# Shaping a minibinder interface on deoxyribose-phosphate aldolase

The target is deoxyribose-phosphate aldolase from Corynebacterium: MIPIVSGPEASVDKARELAAGGEGVCVPPTLLTALGQVPGPVVSWAGYPTGQHHSLIKASEARLAVQCGAGMVLVVPDPAAVVAGTSTALITELVTTREAVPHPASLALVLDTDLFAADVIARTAEHAQAAGFDAVVVKKETPQLALPTYVWDEANAGLLVR

The starting design is a 76-residue minibinder: PTAAERIEALGGFSPTQERIHRRAMRRAETLVEMERRRQRAETGGKDPEADAEFERKAEALRQFIALFVFFFFKGQ

In silico complex, binder last:
């Protein structure tokens, strides 16, 4: 489980303490520059929490996160684009974000299981795969999806590998 | 004017931008085709107005990707 540091008590000292366990750490992008080297993977995010930011802004946030030391970025999509099923807005976001964040950096798409029906999540995971994303993040267990799946466990403040 | 005309007026793509644009368009066209098939299945291929609207949105997407590549990767 990769520990997550968030909220008003988030700090670089807390992030380093949690990273010392060797499983990595997930931090807000604002902490990345001061974090320095830590054991394990460094994960951050773009567009959190709402996903309702301009796609260029989310693409820039993701790119800057990688440039500041993140090896993986969790991208929150515009939930209206996901729900609508009209995928030109979603396609735009997925393609531009992937191009802004080139390999070897990993991208995961956050698909909140409390917001979307299971068939929407499965379809959107297929779109993310076709766009070159590496994983999806959900809030609770799902049937197998088209991509490797992490669970964002809010109760334990951790990112679980499935 | 089209995105291609606007980009040409501003000096055209660099070789790096051209590679990025080509890759982005391949990904986008794969996704557009996936979505086209799904929407046609929902209507049984019997809604030409919906098909035309879809293709207008797909063209707008292509224009946006070209402009994104040009401006986001300006200067390499």
């Amino acid at each position: 489980m990769i520990p997550i540091v968030s909220g008003p008590e988030a700090s670089v000292d807390k992030a380093r303490e949690l990273a010392a366990g060797g499983e990595g750490v997930c931090v807000p992008p604002t902490l990345l520059t001061a974090l320095g080297q830590v054991p394990g993977p460094v994960v951050s995010w773009a567009g959190y929490p709402t996903g309702q930011h301009h796609s260029l802004i989310k693409a820039s946030e993701a790119r800057l996160a990688v440039q500041c030391g993140a090896g993986m970025v969790l991208v929150v999509p515009d939930p209206a684009a996901v729900v609508a099923g009209t995928s030109t807005a979603l396609i735009t976001e997925l393609v531009t974000t992937r191009e802004a964040v080139p390999h070897p950096a990993s991208l995961a798409l956050v698909l909140d299981t409390d917001l979307f029906a299971a068939d929407v999540i499965a379809r959107t995971a297929e779109h993310a795969q076709a766009a070159g994303f590496d994983a999806v993040v959900v809030k609770k267990e799902t049937p197998q999806l088209a991509l490797p799946t992490y669970v964002w466990d809010e109760a334990n403040a951790g990112l679980l590998v499935r | 004017p089209t995105a291609a005309e606007r980009i040409e007026a501003l000096g055209g793509f660099s070789p790096t931008q051209e590679r990025i644009h080509r890759r982005a368009m391949r990904r986008a066209e794969t996704l557009v085709e996936m979505e086209r098939r799904r929407q046609r299945a929902e209507t049984g291929g019997k809604d030409p107005e919906a098909d035309a609207e879809f293709e207008r949105k797909a063209e707008a997407l292509r224009q946006f990707i070209a402009l994104f590549v040009f401006f986001f990767f300006k200067g390499q």

The site is largely helical. Target I91, T92, V95 and T96 offer a packing surface, with charged R98 and E99 at one end and the G85–S87 loop at the other. Target residues from R123 to A131 and from L56 to R63 flank it. The binder meets this surface with helices 2 and 3.

All structures and binding effects described here are computed estimates that experiments would have to confirm. Each variant is compared with the reference, the best design up to that point.

## The contact face of helix 2

The first variant combines A24F and A28Y in the binder and is predicted to impair binding severely. In the reference, A24 rests against target E99, while A28 just reaches target I91 and V95. The variant has no reliable bound structure. Aromatic rings may be too large here, although the two effects cannot be separated.

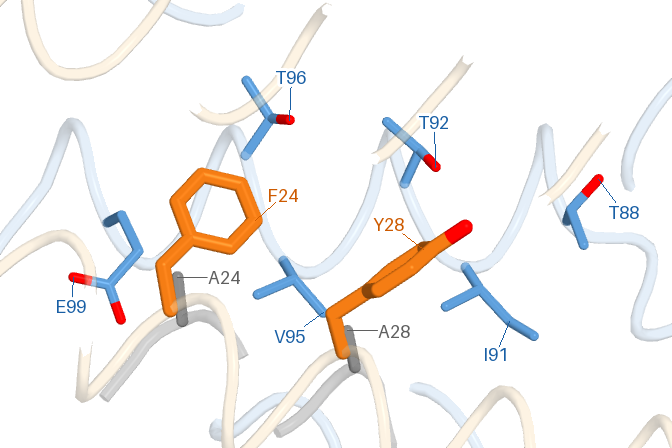
A24F and A28Y near target I91, V95 and E99, with old side chains in gray, new ones in orange and target residues in blue. The close-ups each come from a single predicted structure, whose polar contacts are dashed; a bond that most other predictions lack is treated as absent in the text.

With R27Y, predicted affinity decreases. Binder R27 lies against target R98 and forms a salt bridge with E99. Tyrosine keeps the R98 contact and reaches target A131 and G132, but the added packing apparently cannot replace the charge pair.

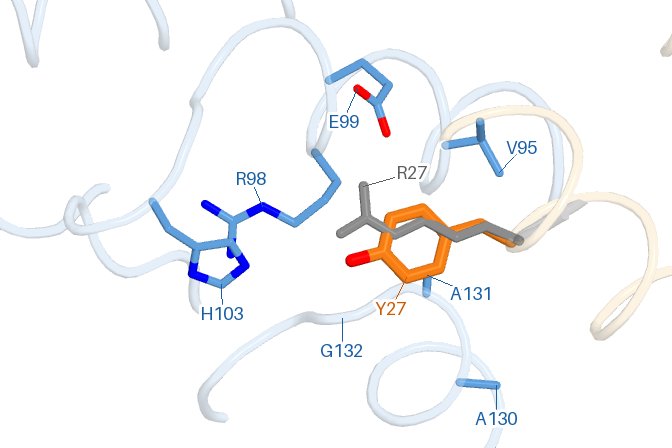
R27Y beside target R98, E99, A131 and G132.

L31W is predicted to be strongly deleterious. Binder L31 fits among target I91, H127, A130 and A131, whereas tryptophan leaves the binding mode uncertain. Its rigid double ring probably needs more room than these neighbours allow.

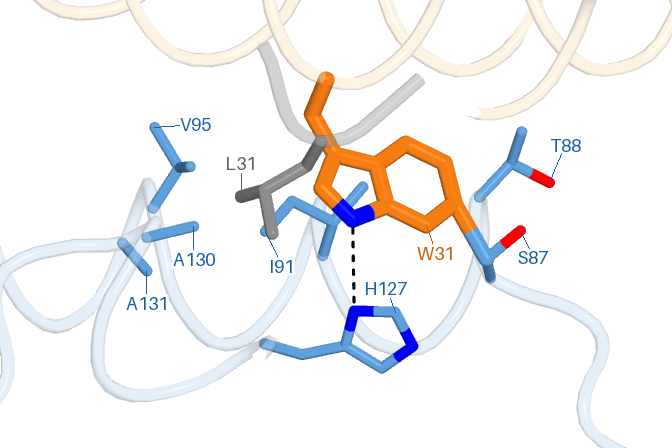
L31W among target I91, H127, A130 and A131.

E35K is predicted to be neutral. Binder E35 only brushes the target loop and H127. Lysine hydrogen-bonds to the backbone of target G85 and contacts T86, S87 and I91, but binder R38 loses its own bond to G85. These gains and losses may cancel, and the glutamate stays.

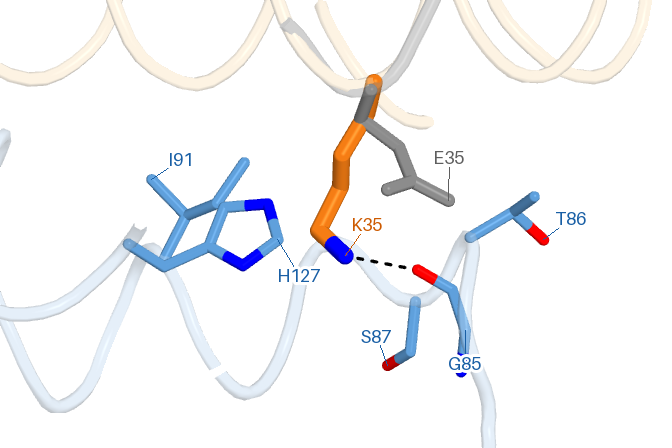
E35K beside target G85, T86, S87 and I91.

Pairing Q39E with A58K leaves predicted affinity essentially unchanged. Binder Q39 and A58 graze target T86 and T88, respectively, and neither replacement makes a lasting contact. Both sit at the margin of this reference's interface, which may explain the tolerance. Neither change is kept.

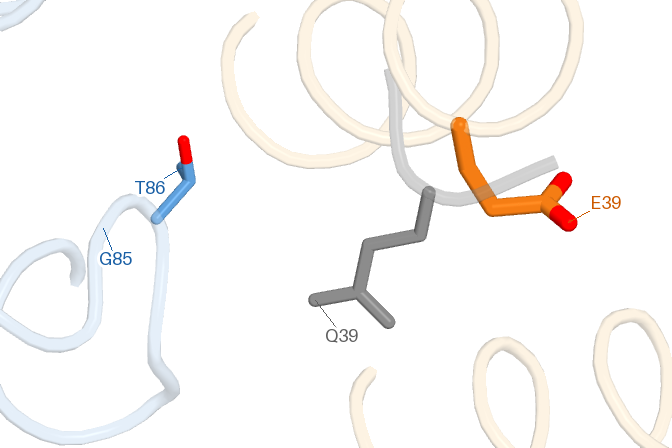
Q39E near target G85 and T86.

Together, A28V and L31G are predicted to improve binding. Valine turns the glancing contact of binder A28 into packing against target V95, while glycine gives up most of the contact L31 made with target I91, H127, A130 and A131. Binder R27 now also reaches target V95 and A131, hydrogen-bonding to the latter's backbone. The redistributed bulk may seat the helix better, but neither change can be credited alone. This variant becomes the reference.

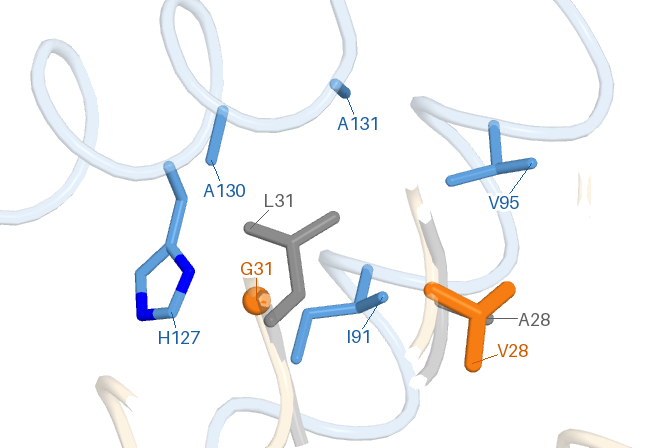
L31G and A28V facing target I91, V95, H127 and A130.

Predicted affinity decreases sharply with A24N and E35A, and no dependable complex emerges. In the new reference, binder A24 still lies against target E99, and E35 hydrogen-bonds to the side chain and backbone of target S87. Crowding by asparagine, loss of the glutamate's bonds, or both could be responsible.

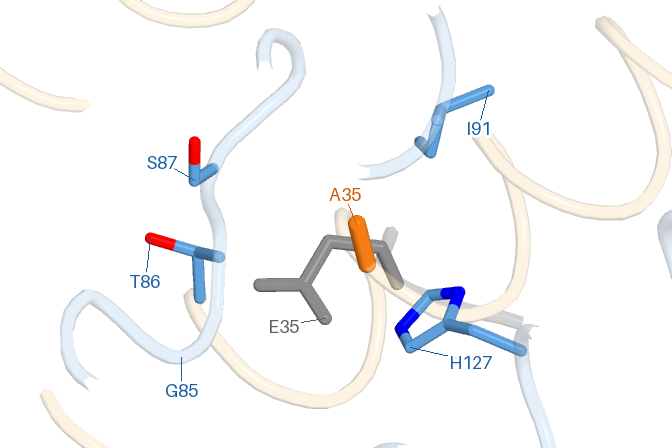
E35A beside target T86, S87 and H127.

## Around the target loop and the adjoining helix

L61A, in binder helix 3, is predicted to be beneficial. Leucine contacts target T88, I91 and T92; alanine barely reaches the two threonines, while binder I65 gains contact with target T96. The lost contacts do not explain the improvement, though a smaller side chain may let the helix settle more comfortably. L61A joins the reference.

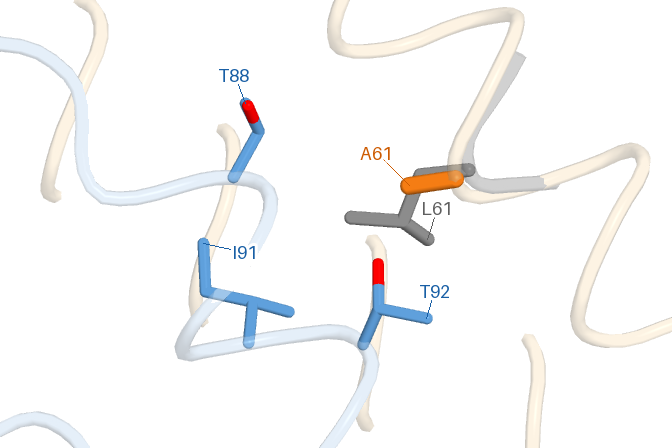
L61A opposite target T88, I91 and T92.

E35Y is predicted to impair binding. Binder E35 now hydrogen-bonds to target H127 as well as S87. Tyrosine spreads over the loop, I91 and H127 without making those bonds, and binder Q39 loses its bond to the backbone of target G85. Given the earlier neutral lysine, hydrogen bonding to the loop may matter more here than a particular charge.

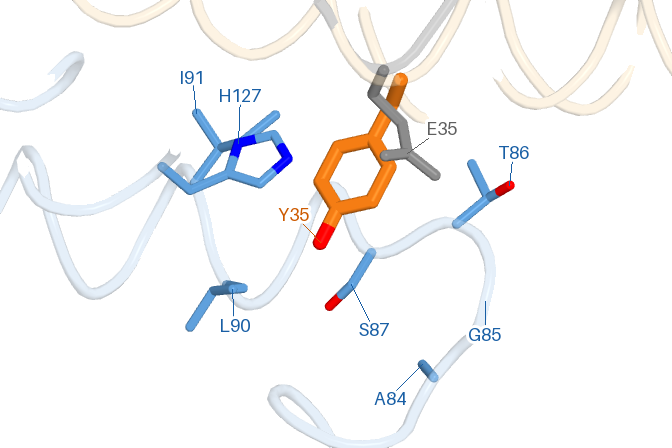
E35Y against target G85, T86, S87, I91 and H127.

F64H has little effect on predicted affinity. Binder F64 lies against target L56 and T92, while the smaller, more polar histidine only skims T92. Binder I65 picks up contact with that threonine, perhaps compensating. The reference keeps phenylalanine.

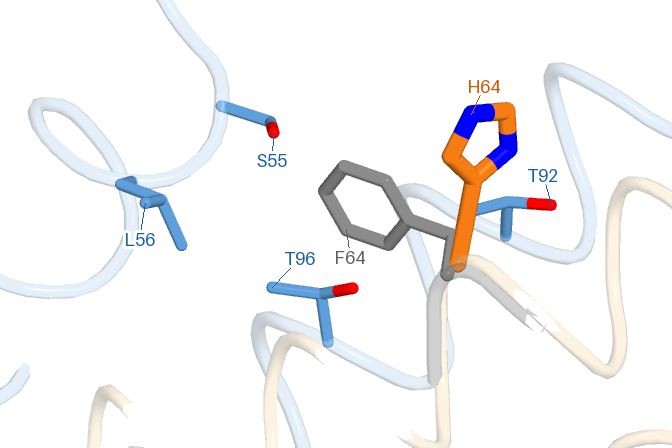
F64H near target L56 and T92.

## Helix 2 across target E99, H127 and V95

R23M is predicted to be highly deleterious. Binder R23 both lies against target E99 and forms a salt bridge with it. Methionine is long and flexible but uncharged, and the variant cannot be placed reliably on the target. As at position 27, the positive charge appears important.

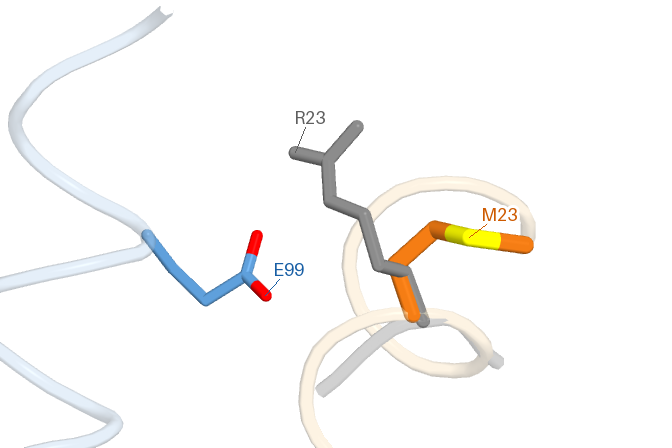
R23M overlaid on the reference structure beside target E99.

Predicted affinity decreases with M34A. Binder M34 reaches target E126 and H127, whereas alanine makes no persistent contact. Methionine's length probably lets it cover a flanking helix that a methyl group cannot reach.

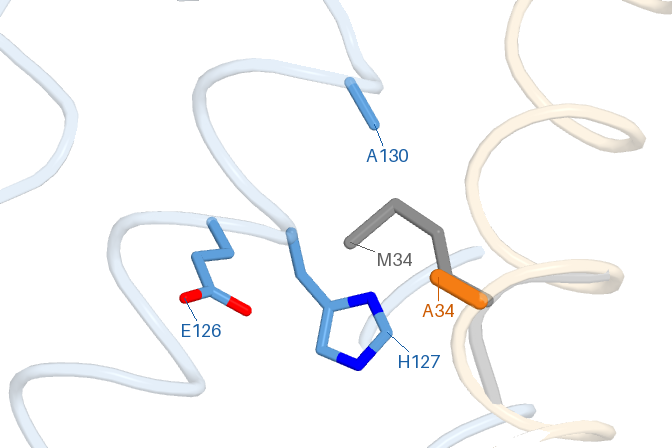
M34A opposite target E126, H127 and A130.

The V28F variant is predicted to impair binding. Binder V28 sits on target V95, but phenylalanine contacts I91 instead. Binder E35 and Q39 also lose their hydrogen bonds to target S87 and G85, suggesting that the ring shifts the helix enough to disturb the loop contacts.

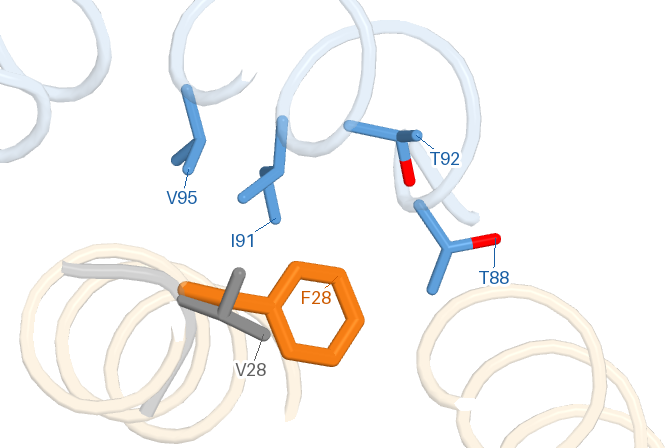
V28F near target I91 and V95.

## The rim and centre of the interface

F54L is predicted to be neutral. In helix 3, binder F54 covers target T86 and T88, which leucine only grazes. Binder A24 and Q39 also lose hydrogen bonds, so the contacts do not readily explain the tolerance. The change is not carried forward.

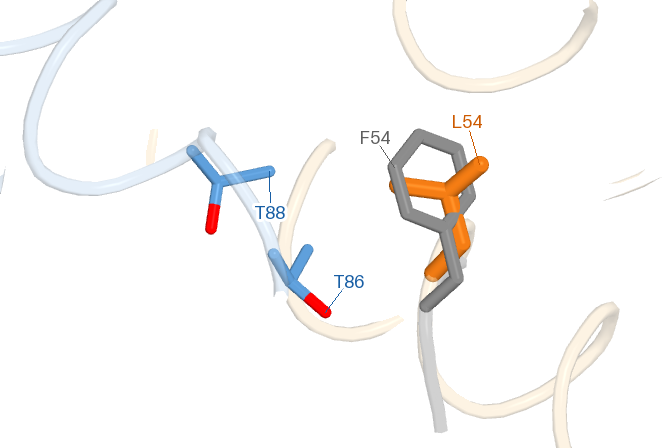
F54L beside target T86 and T88.

For K57Y, predicted affinity decreases. Binder K57 spans target T86 and T88, while tyrosine retains only T88. The backbone hydrogen bond from binder A24 to target E99 also disappears, though it does so in neutral F54L too. A flexible lysine may follow this polar rim better than a rigid ring.

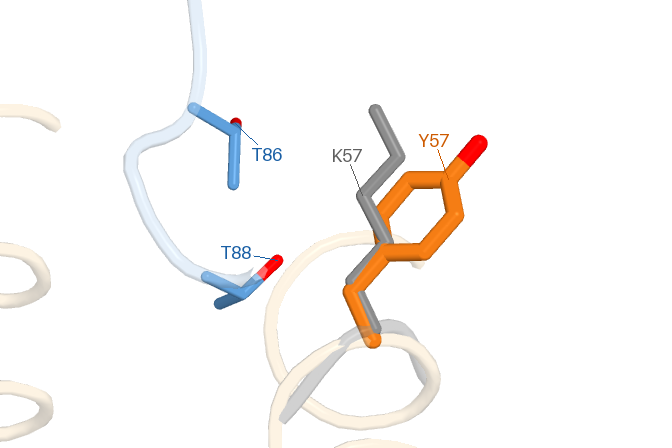
K57Y beside target T86 and T88.

V28I is predicted to leave binding about the same. At binder position 28, isoleucine meets target V95 just as valine does. Both are branched and aliphatic, and the extra carbon seems to fit where an aromatic ring fits poorly. Valine remains in the reference.

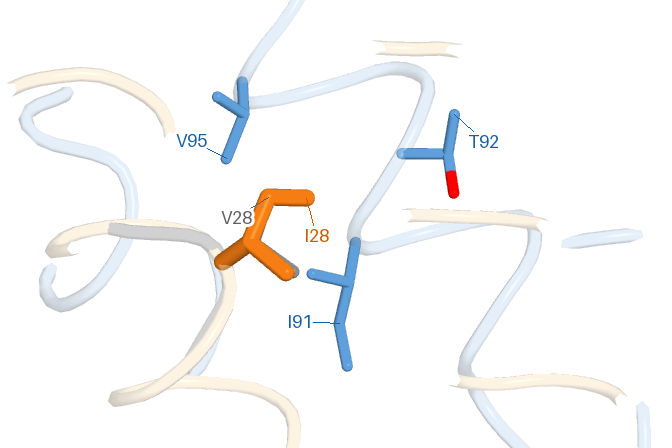
V28I facing target I91, T92 and V95.

A24Y is predicted to impair binding drastically. Binder A24 is close enough to target E99 to pack against it and hydrogen-bond through its own backbone. Tyrosine yields no trustworthy bound structure. This single change suggests that there is very little room here, consistent with the paired variants containing phenylalanine or asparagine at this position.

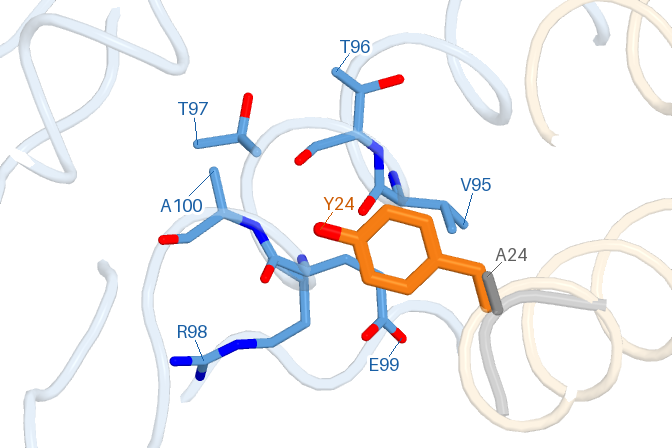
A24Y overlaid on the reference structure near target V95, R98 and E99.

P1Q is predicted to be neutral. Neither proline nor glutamine at the binder's N terminus holds any contact with the target, as suits a position outside the interface. Proline is retained.

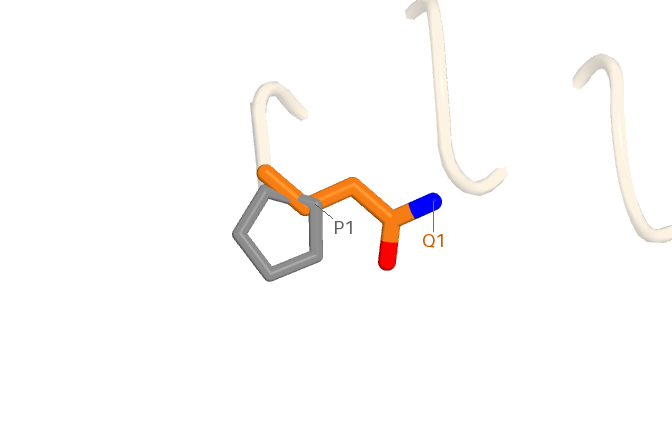
P1Q, with no target residue close enough to be drawn.

## The whole interface

The best design carries A28V, L31G and L61A, and its predicted affinity is far higher than that of the starting design.

Its sequence is: PTAAERIEALGGFSPTQERIHRRAMRRVETGVEMERRRQRAETGGKDPEADAEFERKAEAARQFIALFVFFFFKGQ

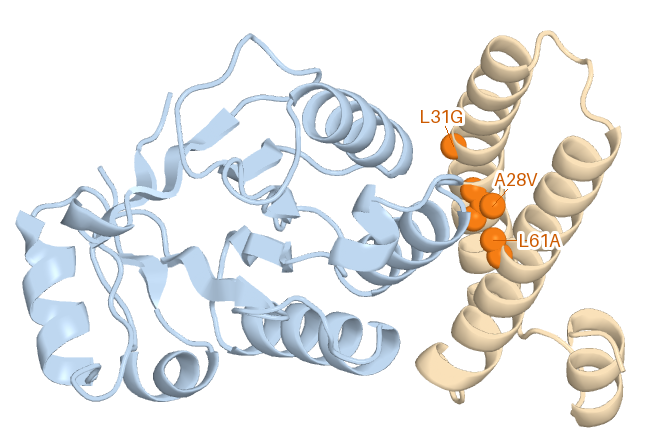
The final complex, with the target in pale blue, the binder in pale orange and side chains that differ from the start as orange spheres.

The predictions favor a binder that meets target E99 with positive charges at positions 23 and 27 and a small alanine at 24. Position 28 suits valine or isoleucine against target V95. Near target I91, less bulk is favored: alanine at binder position 61, and glycine at 31, although that glycine is assessed only together with V28.

Around this centre, the models favor a long side chain such as binder M34 against target E126 and H127, a hydrogen-bonding one such as E35 at the target loop, and flexible K57 beside target T86 and T88. Binder I65, F68 and F72 add hydrophobic packing on target V95, T96 and A100, though no variant tests them. Binder positions 54 and 64 tolerate the smaller residues tried.

The changes to avoid, according to these predictions, are removing either arginine that pairs with target E99, shortening binder M34, and placing aromatic rings at binder positions 24, 28, 31, 35 or 57.